# Side-chain replacements in a minibinder for dihydropteridine reductase

The target is dihydropteridine reductase from a flatworm (Platyhelminthes).

Target sequence: MELTWKQSVWSSSIASAIATKHLASGGLLVLSGAESALNGTPNMLGYGMAKAAVHHLTKSLAMKGSGLPNSCDVTAILPIILDTPMNRKWMPNADRSTWTPLEFVAQLFHKWIDNSDRPTSGSLIKLVTKDGQTECISV

Starting binder sequence: RDYTVIIVFFDRETDEIKVASGSAESAEEAREIVEAFFSGEDVPDDFRVRSIDQVPDGRNFIVALNPDPFF

Backbone model:
């Protein structure tokens, strides 16, 4: 049984509500999607549904009339797998050469906060890592 | 100087959606706060869970996190 709806959809909906009410001019909302949910996820039906809902929300918030202030941007990161303590605990023997480093994500957010290379609002940004090098690919 | 960092996350220990917020004086400091939160370590004590009603206005950076094994 997958309990990902609360983890992904509720958290994203609450973040969106906070953003529509409190996000000031030039502000940025970042939501957490998943690369896998760009396609079907037959082994993870609930996870795929929840992350696809986050992708839809991201696109919707960028549209006129959503309630998000016009001067603000929204984007989602779509990692395949992040190099987190939890993922290391769950998969201690995995080859981590394809895991996206958290330092990369933090540096990416640094640029976006400063409105440097910030994605078009509503964009879904895949994070693809090979041999420790990560690409950002807009969908 | 006017960055408010707001993180909305699922707390696995309590099964609750929580909001953590803190102030940053620069984009660099905001990055450091987010990076510390992602790692689960070195989060400042004053960067704590707050009620949604207590979130201040400002130039905000809001991240919805899902500490799921596949993100």
């Amino acid at each position: 049984m997958e309990l990902t709806w609360k983890q992904s959809v509720w958290s994203s909906s609450i973040a969106s509500a906070i953003a529509t009410k409190h996000l000031a001019s030039g502000g940025l909302l970042v939501l957490s999607g998943a690369e896998s949910a760009l396609n079907g996820t037959p082994n993870m039906l609930g996870y795929g549904m929840a992350k696809a809902a986050v992708h839809h929300l991201t696109k919707s918030l960028a549209m006129k009339g959503s309630g998000l202030p016009n001067s603000c941007d929204v984007t989602a990161i779509l990692p395949i797998i992040l190099d987190t303590p939890m993922n290391r605990k769950w998969m201690p023997n995995a080859d981590r050469s394809t895991w996206t480093p958290l330092e990369f994500v933090a540096q990416l957010f640094h640029k976006w906060i400063d409105n440097s290379d910030r994605p078009t609002s509503g964009s879904l940004i895949k994070l693809v890592t090979k041999d420790g090098q990560t690409e950002c690919i807009s969908v | 100087r006017d960055y408010t960092v707001i993180i909305v996350f699922f707390d696995r220990e309590t099964d609750e959606i929580k909001v953590a917020s803190g102030s940053a004086e620069s984009a660099e400091e905001a990055r450091e706060i987010v990076e510390a939160f992602f790692s689960g370590e070195d989060v400042p004590d004053d960067f704590r869970v707050r009620s949604i009603d207590q979130v201040p206005d400002g130039r905000n950076f809001i991240v919805a996190l899902n500490p799921d094994p596949f993100f």

Every structure and binding outcome described here comes from computation, and none from measurement.

## F38L

The starting binder is the first template, the best design so far against which a mutant is compared. Its F38, in helix 1, rests on the target's L102 and F109. Introduced into the template, F38L produces a predicted gain in binding.

Leucine keeps L102 and exchanges F109 for V105. A branched aliphatic side chain probably fits this hydrophobic patch better than a flat ring. F38L is carried forward.

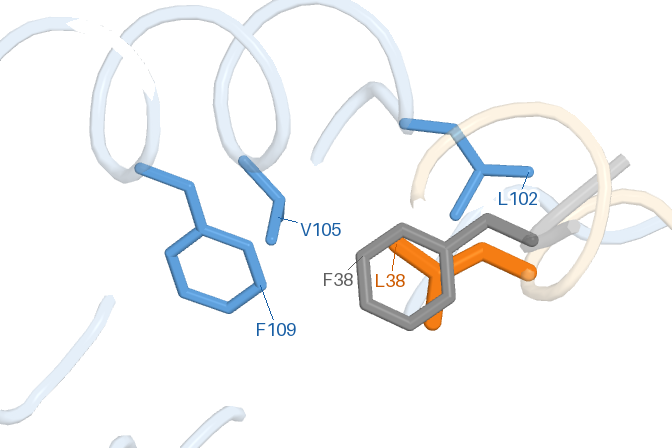
F38L near the target's L102, V105 and F109, with the old side chain gray, the new one orange and target residues blue. In every panel, a dashed line is a polar contact in that particular model; some don't hold up in repeat predictions, and the text doesn't count them.

## N66E/P67K

In the binder's C-terminal loop, N66 touches the target's Q7 and hydrogen-bonds to S8, while P67 grazes M86. As a variant of the template, N66E/P67K is a stronger predicted binder.

E66 stays against Q7, and K67 finds no steady partner. Later models of E66 show a salt bridge to the target's K51, a possible explanation, although neither replacement is tested alone. Both join the template.

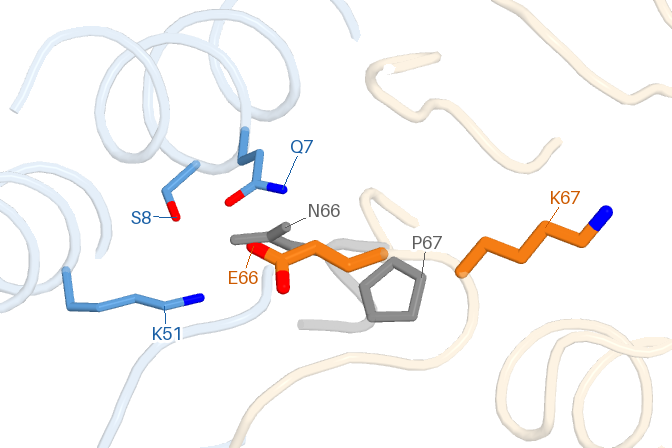
N66E/P67K with the target's Q7, S8 and K51.

## R59I/V63L

The binder's loop residue R59 makes backbone hydrogen bonds to the target's H22 and A24, and V63, in strand 3, lies against target V30 and F109. The R59I/V63L variant is predicted to bind more tightly than the template.

I59 preserves those bonds and adds side-chain contact with H22 and L23, while L63 keeps valine's partners. Extra buried nonpolar surface at either position could account for the gain. Both replacements are kept.

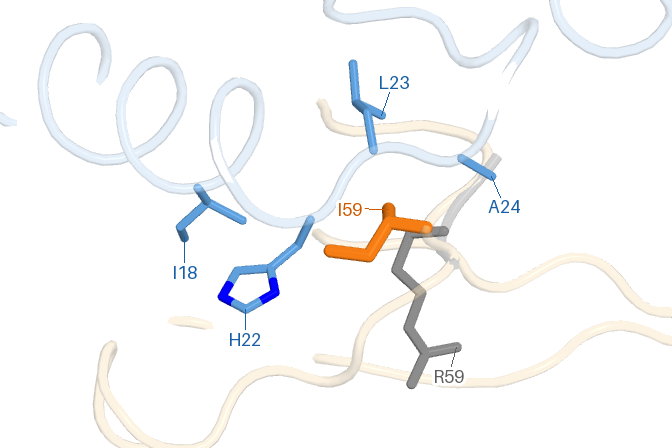
R59I with the target's I18, H22, L23 and A24.

## L38Y/E66R

The binder's L38 contacts the target's L102 and V105, while E66 touches Q7, hydrogen-bonds to S8 and pairs with K51. Introduced into the template, L38Y/E66R produces a predicted loss in binding.

Y38 reaches L82 but leaves V105. R66 hydrogen-bonds to Q7 but gives up S8 and the salt bridge. Either the returning ring or a positive charge near lysine could be responsible. The template stands.

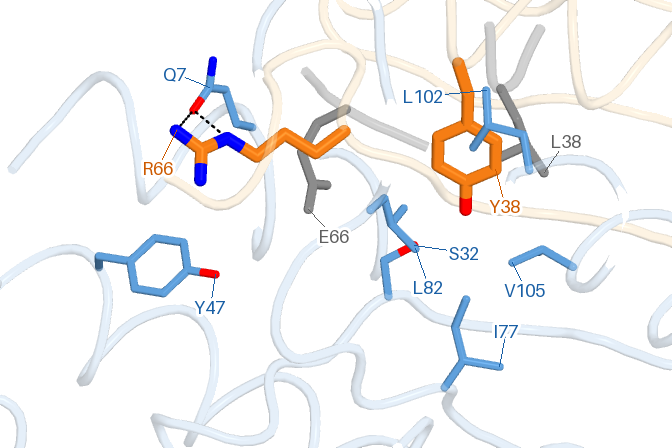
L38Y/E66R with target residues including Q7, L82, L102 and V105.

## F10Y/E32K/F61L

On the binder, F10 in strand 1 meets the target's L3, K6 and Q7, and E32 in helix 1 has no lasting contact. F61, in strand 3, covers target L28, V30, F109 and I113. As a variant of the template, F10Y/E32K/F61L is predicted to be about equally effective.

Y10 keeps the same neighbors, K32 stays off the target, and L61 retains only L28 and I113. The ring at 61 may be dispensable, though opposing effects could cancel. None of the three is adopted.

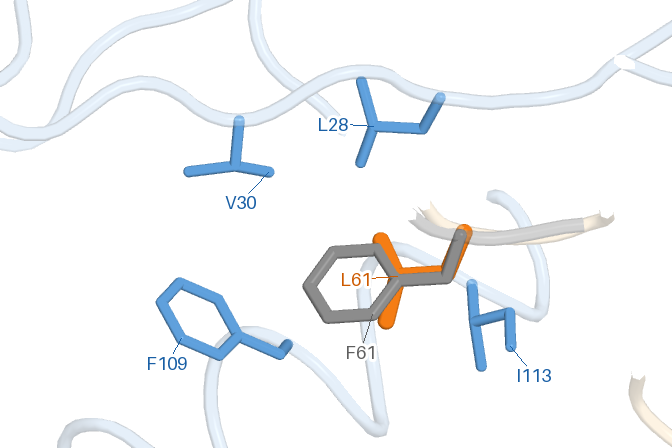
F61L with the target's L28, V30, F109 and I113.

## V8T/R31L

The binder's V8, in strand 1, sits against the target's S11, I14 and A15. R31, in helix 1, lies along target A106, Q107 and H110 and forms a salt bridge with E103. The V8T/R31L variant is predicted to bind far less tightly than the template.

T8 hydrogen-bonds to the backbone of S11 but loses I14. L31 reaches F109 but loses Q107 and the salt bridge. A hydroxyl in a largely nonpolar site and a missing charge are both plausible costs. The pair is dropped.

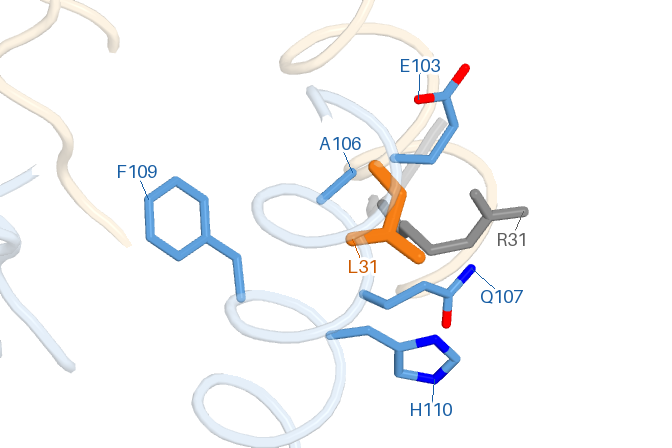
R31L with the target's E103, A106, Q107, F109 and H110.

## I17F/V55L

In binder strand 2, I17 contacts the target's W10, S11 and I14, while the loop residue V55 touches I18 and H22. Introduced into the template, I17F/V55L produces a large predicted loss in binding.

F17 adds contact with K6, and L55 trades packing against H22 for a backbone hydrogen bond. The binder's tail also loses contacts with target Y47, I77 and N87, suggesting that the bulkier side chains shift how the binder sits. Neither is kept.

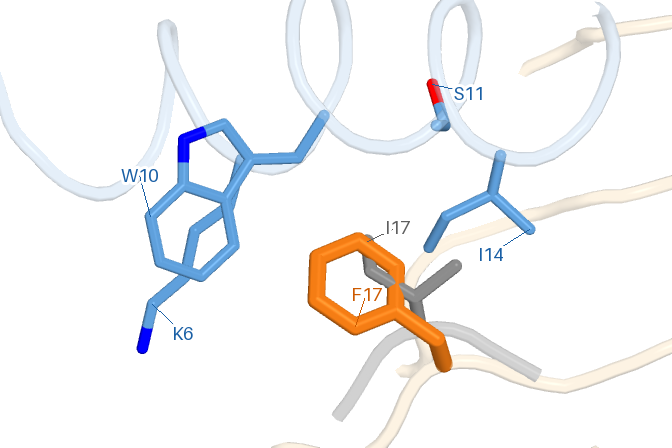
I17F with the target's K6, W10, S11 and I14.

## R31Y/D68E

The binder's R31 pairs with the target's E103, and D68, in the C-terminal loop, touches Y47 and pairs with K51. As a variant of the template, R31Y/D68E is a weaker predicted binder.

Y31 still lies along target A106, Q107 and H110, and E68 moves to M86. Both salt bridges disappear, which may explain the loss without showing which matters more. The template is unchanged.

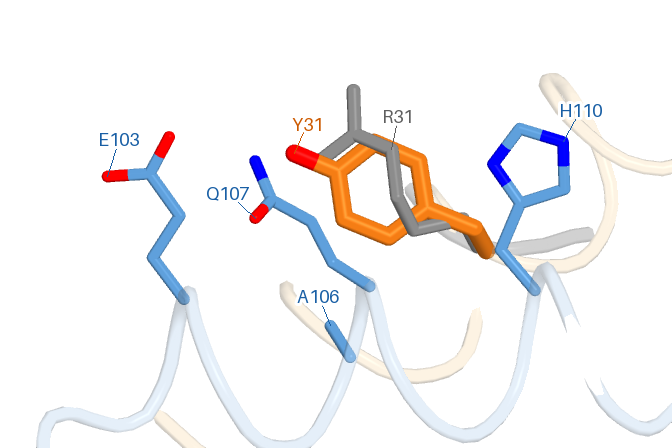
R31Y with the target's E103, A106, Q107 and H110.

## I17F

Here the binder's I17, against the target's W10, S11 and I14, is replaced alone. The I17F variant is predicted to bind less tightly than the template.

The ring keeps all three partners and adds K6, so the contacts alone do not explain the loss. It may simply fit the helix surface less well than isoleucine. The larger loss with I17F/V55L suggests that V55L adds a cost there. I17 stays.

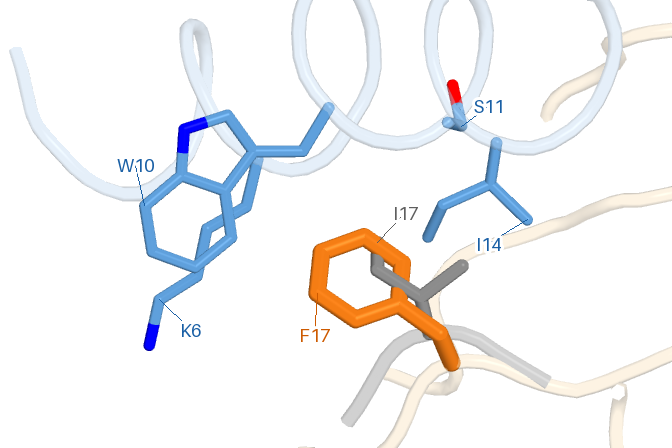
I17F with the target's K6, W10, S11 and I14.

## F10Y/F61L

The binder's F10 borders the target's L3, K6 and Q7, and F61 spans L28, V30, F109 and I113. Introduced into the template, F10Y/F61L produces no net change in predicted binding.

Y10 preserves its contacts, while L61 again lets go of V30 and F109. The outcome matches F10Y/E32K/F61L, so E32K appears to matter little. The template remains as it is.

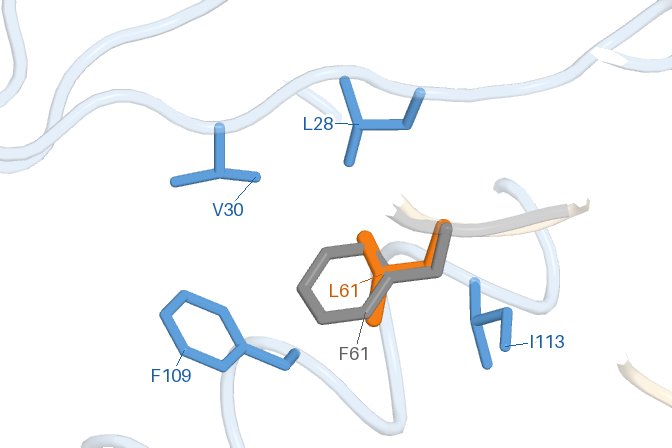
F61L with the target's L28, V30, F109 and I113.

## L38F/P69A

The binder's L38 sits on the target's L102 and V105. P69, in the C-terminal loop, touches target W90 and makes a backbone hydrogen bond to N87. As a variant of the template, L38F/P69A is a weaker predicted binder.

F38 adds L82 and F109, while A69 only brushes T84. The loss agrees with the earlier preference for leucine at 38 despite the ring's extra contacts, and removing proline may also loosen the tail. Both are discarded.

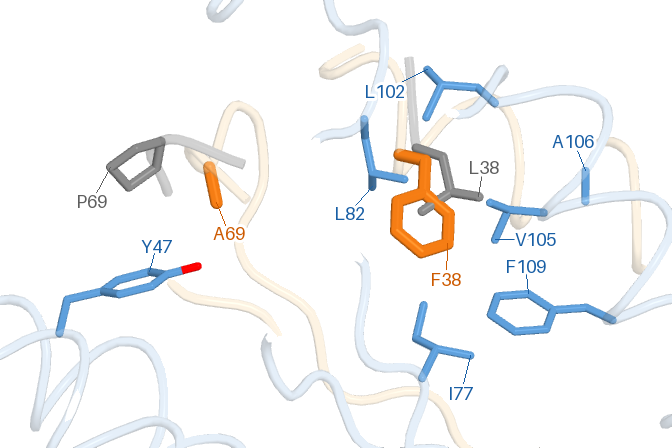
L38F/P69A with target residues including Y47, L82, L102, V105 and F109.

## F61T/P69I

The binder's F61 covers the target's L28, V30, F109 and I113, and P69 engages N87 and W90. The F61T/P69I variant is predicted to bind less tightly than the template.

T61 keeps L28 and I113, I69 makes only glancing contacts, and the binder's F70 loses target M44 and Y47. Threonine may be too small and polar for its patch, or the tail may need proline's rigidity. Neither is carried forward.

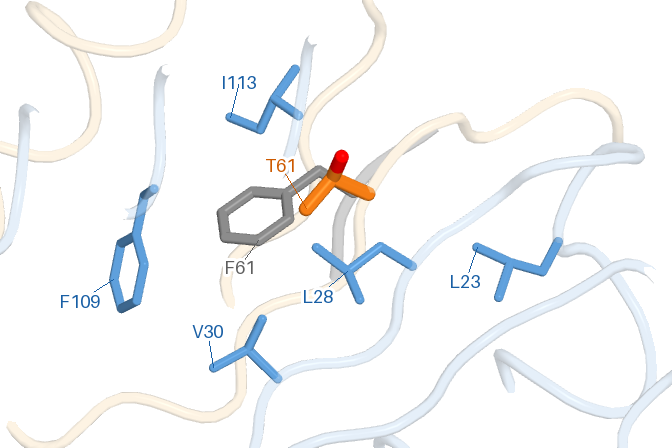
F61T with the target's L23, L28, V30, F109 and I113.

## N60Y/F61L/P69A

Just before binder strand 3, N60 makes a backbone hydrogen bond with the target's L28. F61 lies on the patch around target F109, and P69 touches W90. Introduced into the template, N60Y/F61L/P69A produces a large predicted loss in binding.

Y60 keeps the bond and adds A24, but the binder's I59 loses target L23, and A69 hardly engages. Since F61L is tolerated in other mutants, the likelier causes are a ring disturbing the loop at 60 and the missing proline. The template stands.

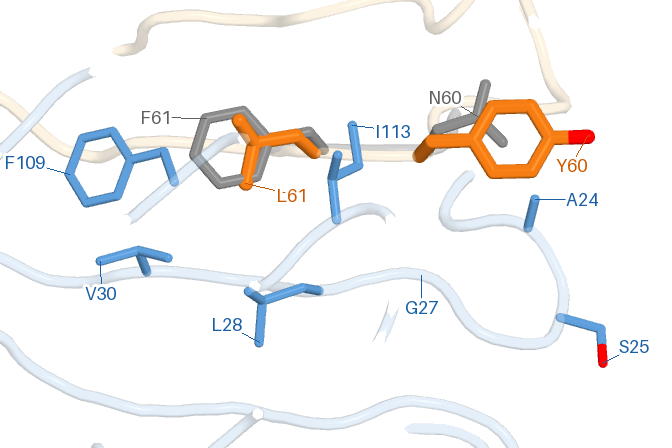
N60Y/F61L with target residues including A24, L28, V30, F109 and I113.

## I62W

The binder's I62, in strand 3, nestles among the target's A15, I18, A19, L23 and L29, while its backbone hydrogen-bonds to L28 and V30. As a variant of the template, I62W is a far weaker predicted binder.

The mutant cannot be placed reliably on the target, so its contacts are unknown. Tryptophan is probably too large for this pocket and may pry apart the paired strands. I62 is retained.

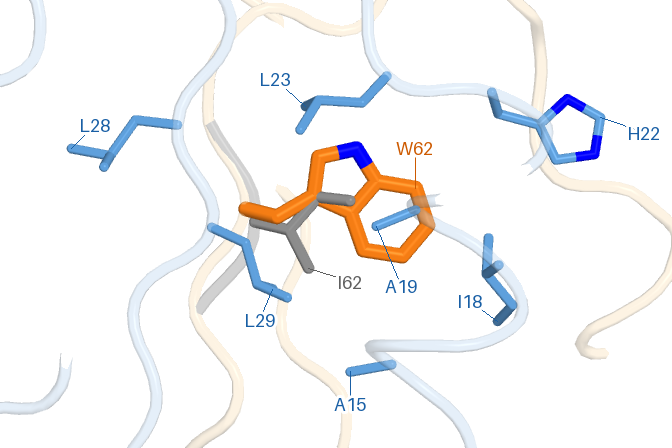
I62W with the target's A15, I18, A19, H22, L23, L28 and L29.

## A30L/V49E/F61L

In binder helix 1, A30 just reaches the target's I113. The loop residue V49 has no steady partner, and F61 covers target L28, V30, F109 and I113. The A30L/V49E/F61L variant is predicted to bind far more tightly than the template.

L30 now rests against H110, E49 stays off the target, and L61 keeps L28 and I113. The binder's R31 gains a hydrogen bond to H110, and its Y3 reaches target D114. Filling space beside H110 is an attractive explanation, but no mutant isolates A30L. All three enter the template.

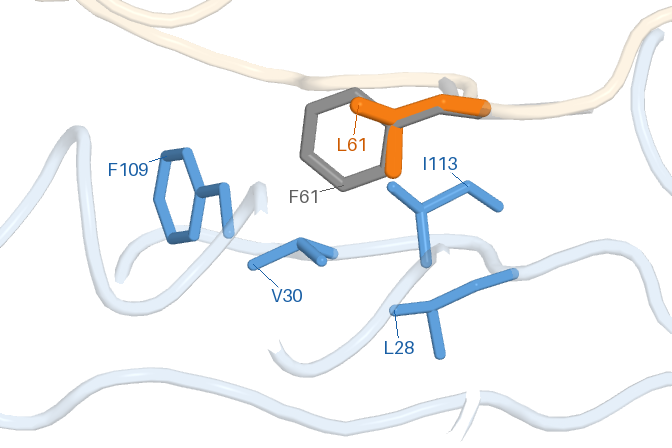
F61L with the target's L28, V30, F109 and I113.

## R31K

The binder's R31 now touches the target's A106 and hydrogen-bonds to Q107 and H110. Introduced into the template, R31K produces no net change in predicted binding.

Lysine keeps all three neighbors and the bond to Q107, losing the one to H110. A long, positively charged side chain seems to be enough. R31 stays.

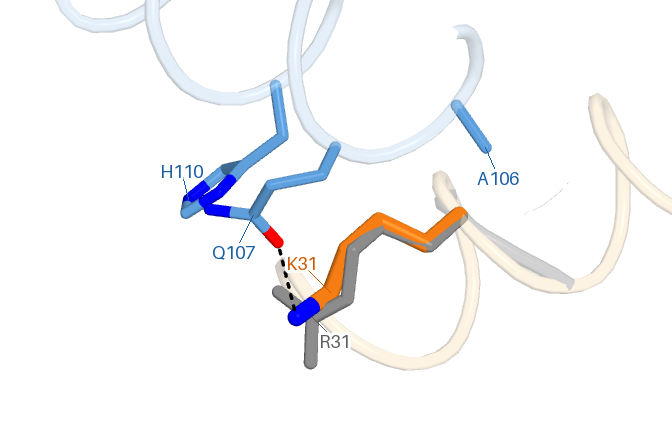
R31K with the target's A106, Q107 and H110.

## E35R/N60F/D68E

In binder helix 1, E35 touches the target's L102 and sits near the like-charged E103. N60 bonds to target L28 and contacts I113, while D68 meets P85 and hydrogen-bonds to the backbone of M86. As a variant of the template, E35R/N60F/D68E is a far weaker predicted binder.

R35 removes the repulsion but does not pair with E103, and E68 loses P85 and the hydrogen bond. F60 adds A24 while the binder's I59 loses L23, as with N60Y. That recurrence suggests rings distort this loop, although the three effects cannot be separated. None is kept.

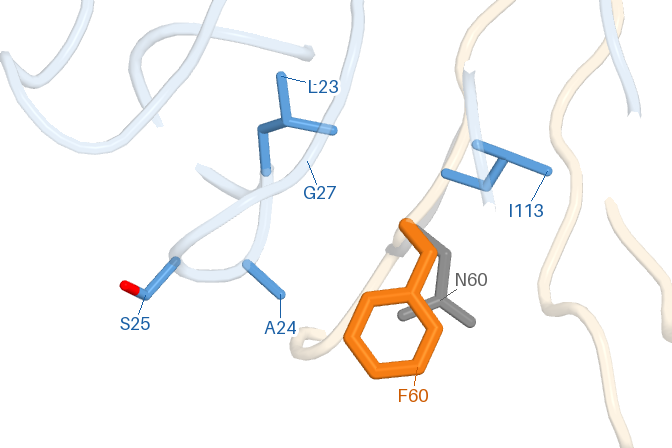
N60F with the target's L23, A24, S25, G27 and I113.

## F10Y

The binder's F10 lies against the target's L3, K6 and Q7. The F10Y variant is predicted to bind about as tightly as the template.

Tyrosine keeps the same partners, and its hydroxyl finds no hydrogen bond with the target, so either ring apparently serves. F10 remains.

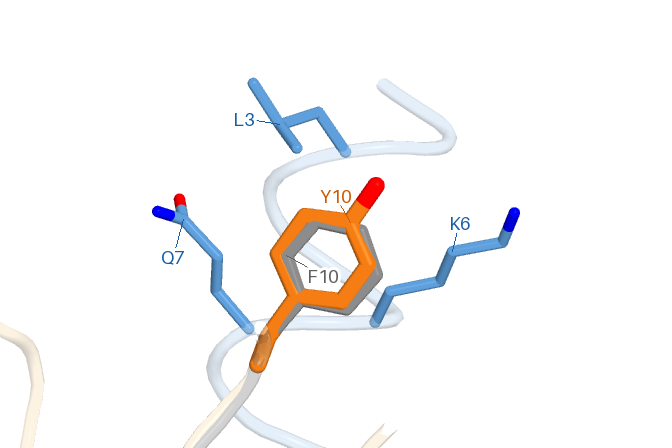
F10Y with the target's L3, K6 and Q7.

## P56E/D57F/L63Y

In the binder loop before strand 3, P56 skims the target's H22 and D57 hydrogen-bonds to it. L63 contacts target V30 and F109. Introduced into the template, P56E/D57F/L63Y produces a large predicted loss in binding.

E56 makes a backbone hydrogen bond to H22, F57 swaps its hydrogen bond for contact with K21 and H22, and Y63 keeps leucine's partners. Nearby, the binder's L65 loses F109. Crowding by tyrosine or a loosened loop could be the cause. All three are dropped.

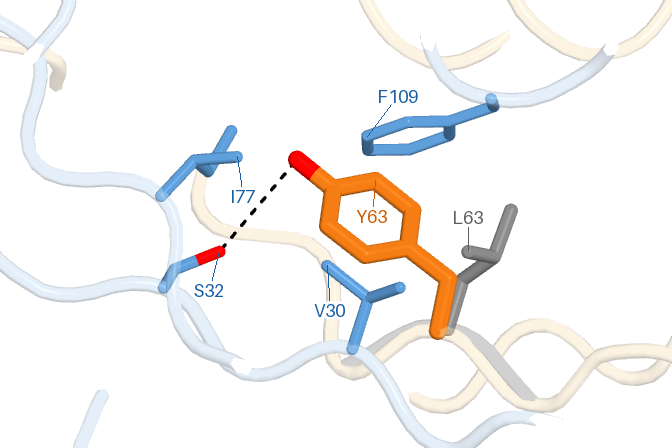
L63Y with the target's V30, S32, I77 and F109.

## What the target wants from a binder

The best design carries A30L/F38L/V49E/R59I/F61L/V63L/N66E/P67K and is predicted to bind far better than the starting binder.

Final binder sequence: RDYTVIIVFFDRETDEIKVASGSAESAEELREIVEAFLSGEDVPDDFRERSIDQVPDGINLILALEKDPFF

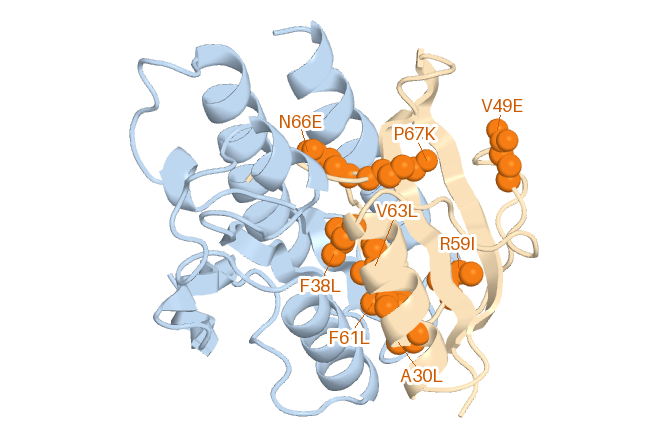
The final complex, with the target pale blue, the binder pale orange and side chains that differ from the start as orange spheres.

The predictions favor a binder strand that pairs with the target's backbone at L28 and V30, with I62 filling the adjacent pocket. Around it they favor medium-sized aliphatic side chains: binder V8 and I17 against the target helix bearing S11 and I14, I59 beside L23, L63 against F109, L38 on L102 and V105, and L30 against H110. Binder position 10 accepts phenylalanine or tyrosine, and 61 appears to accept phenylalanine or leucine.

At the polar margins, the models favor arginine or lysine at binder position 31, facing the target's Q107 and H110, and glutamate at 66, near K51. They also support keeping the binder's D57, N60, D68 and P69, although these are only ever replaced alongside other residues.

The main thing to avoid is an aromatic ring where an aliphatic side chain already fits. Single replacements show this predicted cost at binder positions 17, 38 and 62, and combined replacements suggest similar caution at 60 and 63.